The target was the C-terminal region of TonB protein from Flavobacterium.

Target sequence: MKNILFAVMLIFSFSLFAQNNNDVSYLKIKQNSCIKKKGNSLVFKEVLSDSRCPEGVNCIWAGEIKVVVAVYLDKNFIKEETLIISGKNSQENIAWITQYLPADKRNIESINVFPYPKEGVKIKSKKYFLQIAYIK

Starting antibody Fv, with heavy (HC) and light (LC) chains each numbered sequentially: VH: QVQLQQPGAELVKPGASVKLSCKASGYDFTDGLIHWVKQRPGHGLEWIGEIAPAVGITNYNEKIQKKATLTADKSSSTAFMQLSSLTSEDSAVYYCARDGSGSQLGVWGAGTTVTVSS VL: DILLTQSPAILSVSPGERVSFSCRASQSASYRVHWYQQRTNGSPRLLIKYADTLVSGIPSRFSGSGSGTDFTLSINSVESEDIANYYCQQSSSNRWTFGSGTKLEIK

All structures and binding effects described here were computed, and none was measured.

## Step 1: LC Tyr31 to Phe

LC Tyr31, in CDR-L1, hydrogen-bonded to target Asn93 and the backbone of Ile84, and packed against Ile84 and Asn89. With Phe in its place, the design ranked far lower than the starting antibody, which remained the incumbent, meaning the best design so far. The variant had no reliable binding pose. Phe keeps the ring but lacks the hydroxyl, so the tyrosine's hydrogen bonding was probably essential.

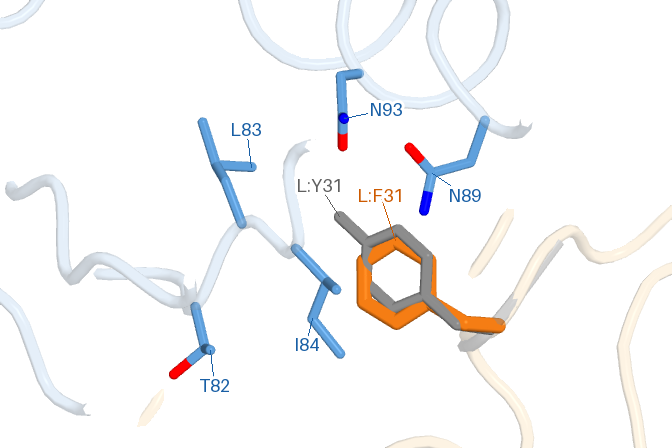
LC Tyr31 to Phe, overlaid on the earlier pose near target Ile84, Asn89 and Asn93, with the old side chain gray, the new one orange and target residues blue. The close-ups each come from a single predicted structure, whose polar contacts are dashed; some don't hold up in repeat predictions, and the text doesn't count them.

## Step 2: LC Arg32 to Tyr

The next CDR-L1 residue, LC Arg32, formed a salt bridge with target Glu81. Replacing it with Tyr made the modelled interface deteriorate sharply, and Arg stayed. No dependable pose emerged. A neutral ring cannot supply the positive charge that complements a glutamate, which may explain the loss.

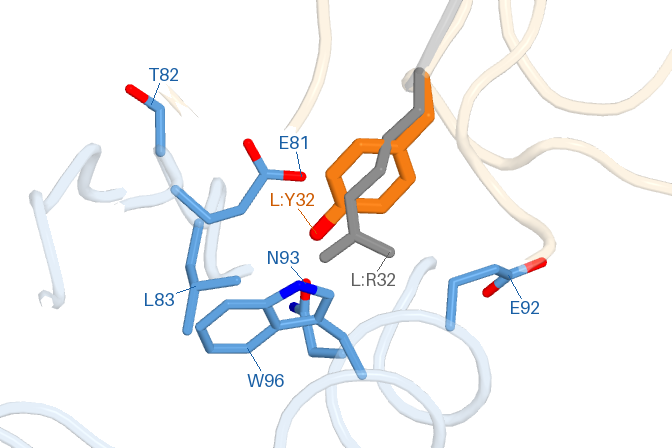
LC Arg32 to Tyr, overlaid on the earlier pose near target Glu81, Glu92 and Trp96.

## Step 3: LC Ser30 to Gly

LC Ser30, also in CDR-L1, rested against Glu92 in a target helix. The Gly variant ranked higher and became the incumbent.

Gly30 only grazed Glu92, but contacts appeared on the other chain: HC Asp31 packed against target Phe77, and HC Gly102 made a backbone-to-backbone hydrogen bond with target Glu80. Removing the side chain may have given the loop room or flexibility, letting the whole Fv settle more favorably.

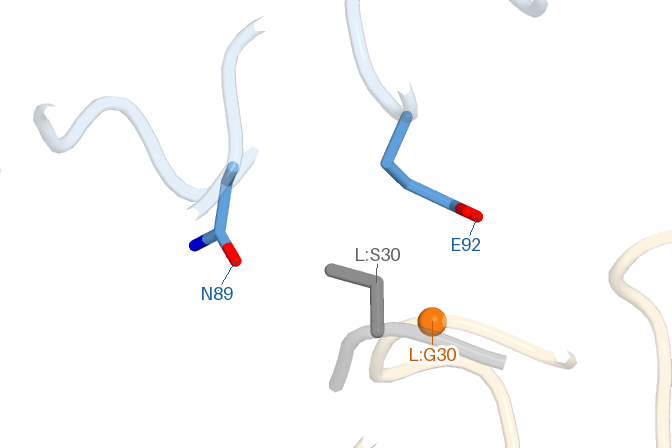
LC Ser30 to Gly, with target Asn89 and Glu92.

## Step 4: HC Ser103 to Arg

In CDR-H3, HC Ser103 hydrogen-bonded to target Glu81. Arg at this position ranked far below the incumbent and was discarded. The variant could not be placed on the target with confidence. Although Arg complements glutamate in charge, it is much longer than Ser and probably did not fit a site suited to a short hydrogen-bonding group.

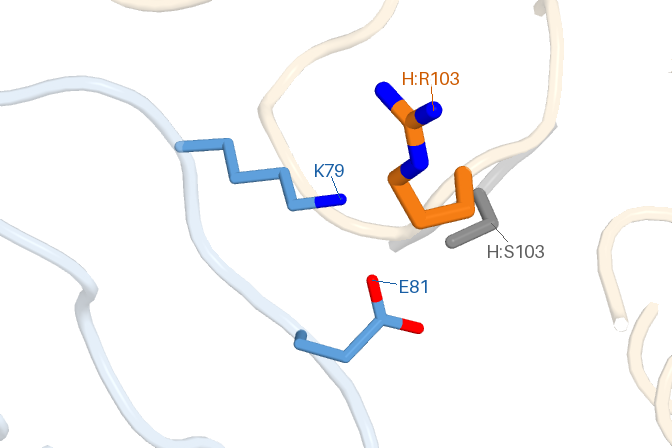
HC Ser103 to Arg, overlaid on the earlier pose near target Lys79 and Glu81.

## Step 5: LC Gly30 to Thr

This replacement put Thr at LC Gly30, which had only marginal contact with target Glu92. The modelled interface deteriorated greatly, so Gly was retained. No trustworthy pose remained. With Gly ahead of Ser and the branched Thr far behind, the position seemed to favor minimal bulk or the backbone freedom of glycine.

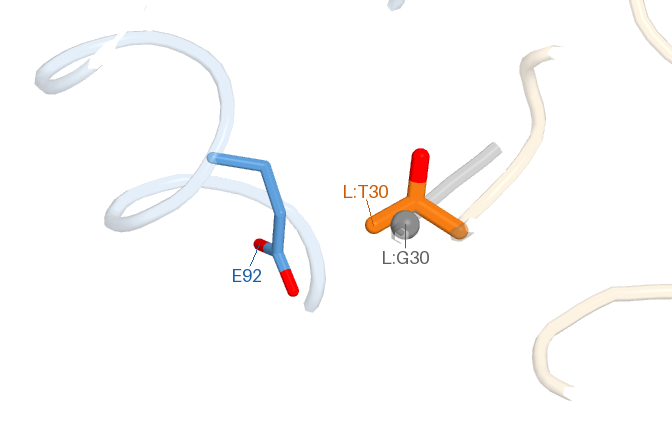
LC Gly30 to Thr, with target Glu92.

## Step 6: LC Tyr31 to Ala

LC Tyr31, with its hydrogen bonds to target Ile84 and Asn93 and its packing on Ile84 and Asn89, was replaced by Ala. The result ranked much lower, leaving the incumbent unchanged. Its binding pose was uncertain. Ala removes both ring and hydroxyl, and together with the Phe result this suggested that the site needed a polar tip held at tyrosine's reach.

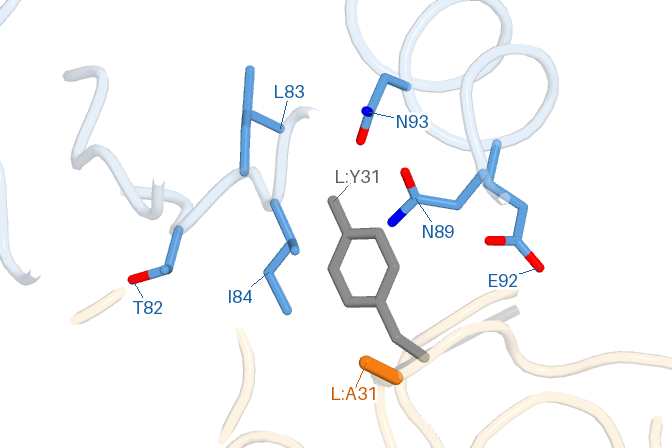
LC Tyr31 to Ala, with target Ile84, Asn89 and Asn93 among the residues drawn.

## Step 7: HC Gly102 to Ser

HC Gly102, in CDR-H3, shared a main-chain hydrogen bond with target Glu80. Ser ranked about level with the incumbent and was not adopted. The new residue only brushed Glu80, without that bond. The contacts did not explain why losing it cost so little.

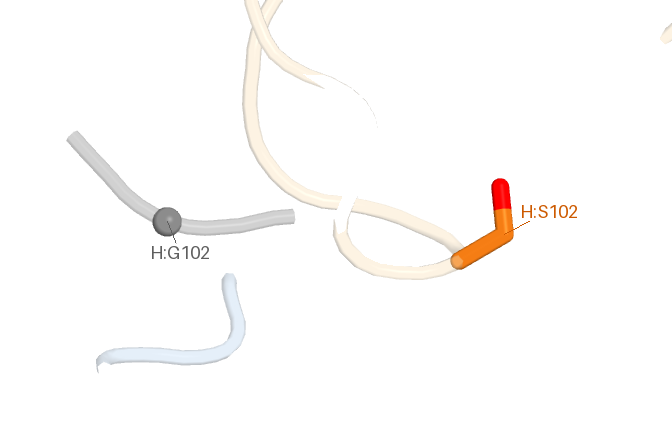
HC Gly102 to Ser, with the old binder overlaid on the new pose and no target residue near enough to be drawn.

## Step 8: LC Tyr50 to Trp

LC Tyr50, in CDR-L2, hydrogen-bonded to target Glu81 and lay against Thr82. When it became Trp, the modelled interface deteriorated severely, and Tyr was kept. The variant lacked a convincing pose. Trp can donate a hydrogen bond, but from a different point on a wider ring, so it probably could not reach Glu81 while fitting beside Thr82.

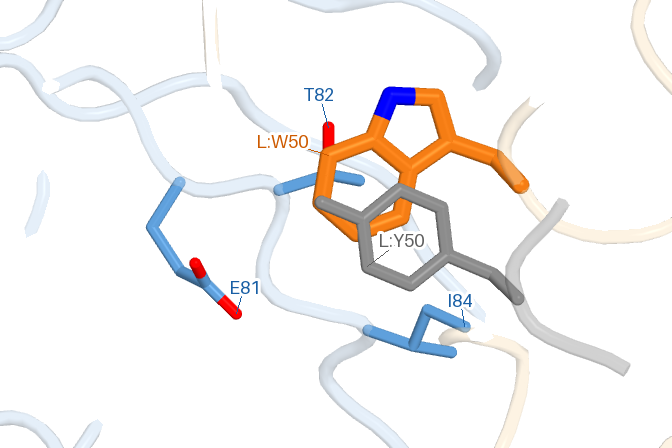
LC Tyr50 to Trp, with target Glu81, Thr82 and Ile84.

## Step 9: HC Ala52 to Val

HC Ala52, in CDR-H2, scarcely reached Ile78 on a target strand. The replacement with Val ranked far higher and was carried forward, alongside LC Gly30, as the new incumbent.

Val52 packed against Ile78, while the contact between HC Asp31 and target Phe77 disappeared. The extra methyl groups likely filled a gap next to the hydrophobic isoleucine, a gain that apparently outweighed the lost contact.

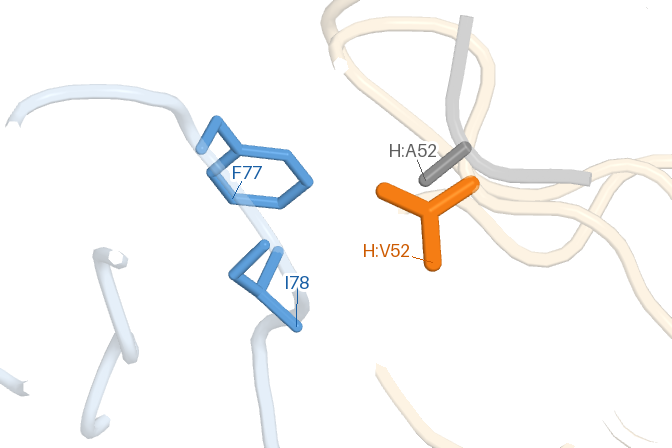
HC Ala52 to Val, with target Phe77 and Ile78.

## Step 10: HC Gly102 to Ser

Ser was tried again at HC Gly102, now with HC Val52 present and the glycine still bonded to the backbone of target Glu80. The design ranked lower than the incumbent, and Gly stayed.

Ser102 made only glancing contact with target Glu80, Glu81 and Thr82, and the backbone bond was again absent. A side chain may hinder close approach to this strand. Since the same replacement had been neutral earlier, its cost seemed to depend on the rest of the design.

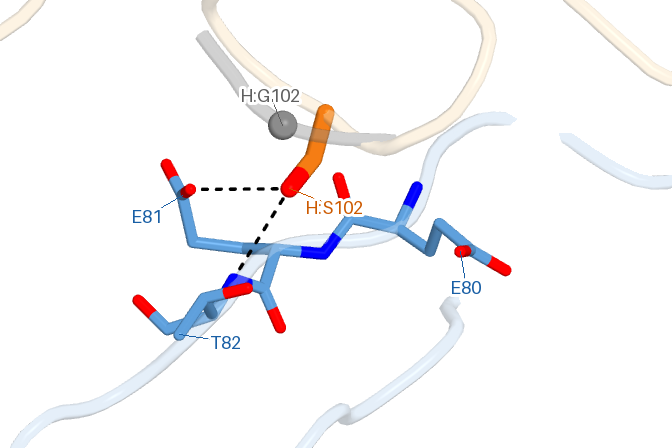
HC Gly102 to Ser, with target Glu80, Glu81 and Thr82.

## Step 11: HC Ser103 to Leu

Here Leu replaced HC Ser103, a hydrogen-bond partner of target Glu81. A large deterioration of the modelled interface followed, and the replacement was dropped. No pose could be assigned with confidence. Both charged Arg and nonpolar Leu had now fared poorly, pointing to limited space and a likely need for the small hydroxyl.

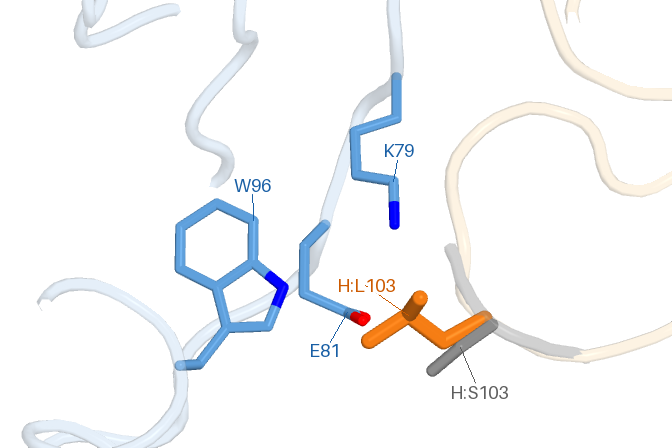
HC Ser103 to Leu, overlaid on the earlier pose near target Lys79, Glu81 and Trp96.

## Step 12: LC Asn94 to Thr

LC Asn94, in CDR-L3, hydrogen-bonded to Gln99 in a target helix. With Thr, the modelled interface was essentially unchanged in quality, and the incumbent kept Asn. Thr94 made just faint contact with Gln99, so the original bond probably contributed little, as is common when water can replace a polar partner.

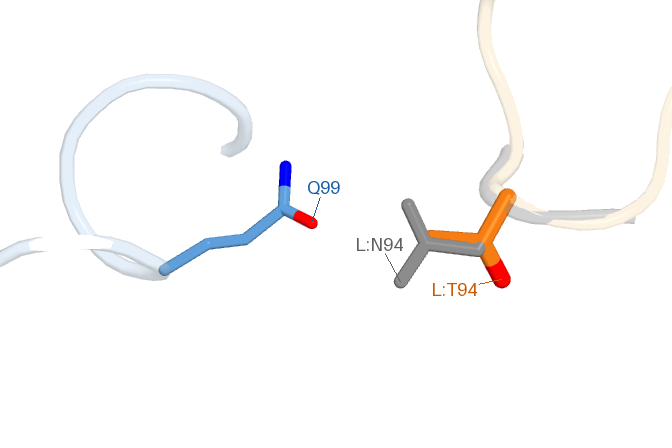
LC Asn94 to Thr, with target Gln99.

## Step 13: LC Arg32 to Phe

By this stage LC Arg32 packed against target Glu81 and Trp96 as well as forming its salt bridge with Glu81. Phe in its place ranked far lower and was rejected. As with Tyr, there was no reliable pose. An aromatic ring might pair with tryptophan, but neither ring tried could apparently substitute for the charge and flexible reach of Arg.

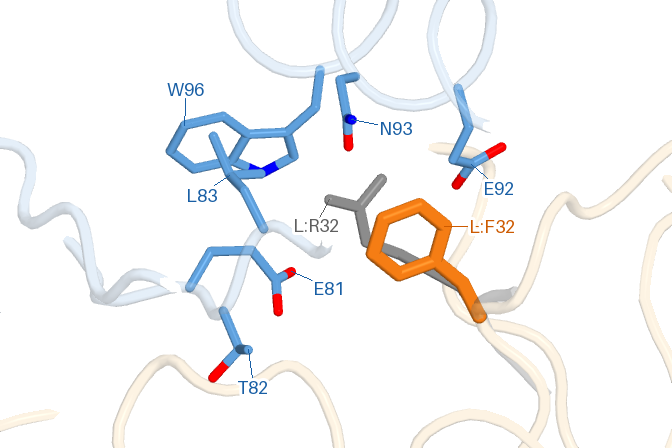
LC Arg32 to Phe, overlaid on the earlier pose near target Glu81, Glu92 and Trp96.

## Step 14: HC Asp99 to Glu

HC Asp99, in CDR-H3, had no consistent contact with the target. Lengthening it to Glu improved the modelled interface, and this variant took over as the incumbent.

Glu99 formed a salt bridge with target Lys79, against which HC Leu33 no longer packed. HC Ser101 gained a hydrogen bond to target Glu80, the backbone of HC Ser103 bonded to target Glu81, and HC Val55 regained its packing on target Ile78. The added methylene probably brought the negative charge within reach of the lysine and helped seat CDR-H3 along the strand.

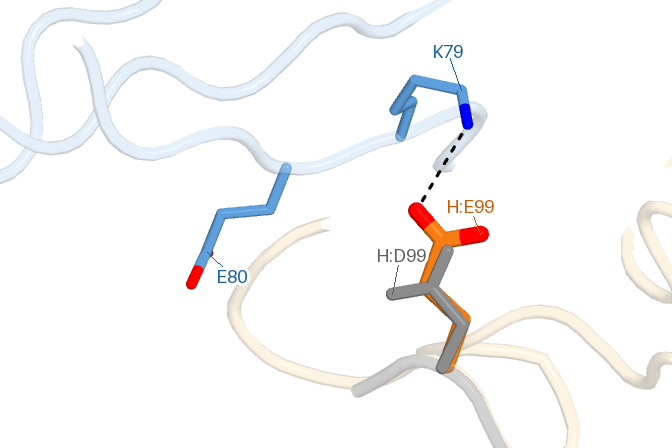
HC Asp99 to Glu, with target Lys79 and Glu80.

## The resulting design

The best design combined LC Ser30 to Gly, HC Ala52 to Val and HC Asp99 to Glu. It ranked far higher than the starting antibody, with a confidently predicted interface.

Final sequences: VH: QVQLQQPGAELVKPGASVKLSCKASGYDFTDGLIHWVKQRPGHGLEWIGEIVPAVGITNYNEKIQKKATLTADKSSSTAFMQLSSLTSEDSAVYYCAREGSGSQLGVWGAGTTVTVSS VL: DILLTQSPAILSVSPGERVSFSCRASQSAGYRVHWYQQRTNGSPRLLIKYADTLVSGIPSRFSGSGSGTDFTLSINSVESEDIANYYCQQSSSNRWTFGSGTKLEIK

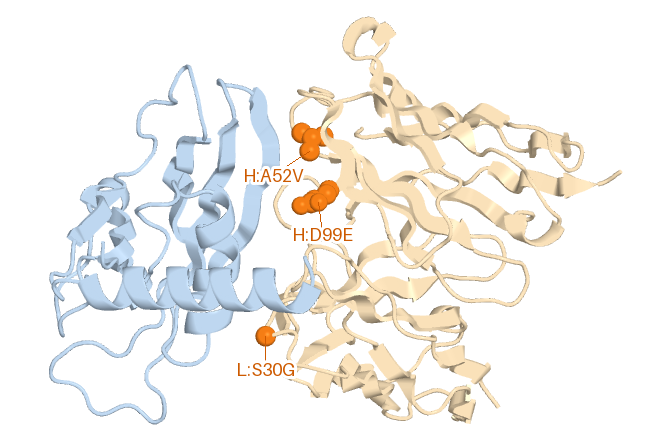
The final complex, with the target pale blue, the binder pale orange and side chains that differ from the start shown as orange spheres.

## What this target wants from a binder

The predictions favored a binder that followed the target strand from Asn76 to Ile84 and reached the adjacent helix. Target Glu81 was central, engaging the positive charge of LC Arg32 and the hydroxyls of LC Tyr50 and HC Ser103. In the final model, LC Arg32 also formed a salt bridge with target Glu92 and packed against Trp96. LC Tyr31 linked the target's Ile84 backbone to Asn93 and appeared to need its hydroxyl.

Along the strand, the models favored compact hydrophobic side chains beside target Ile78, supplied by HC Val52 and Val55, and an acid long enough to reach target Lys79, supplied by HC Glu99. Gly was preferred at LC 30 and, less firmly, at HC 102, whereas LC 94 tolerated Thr.

The predictions argued against added bulk at LC 30, LC 50 and HC 103, against neutral rings at LC 32, and against removing the hydroxyl at LC 31.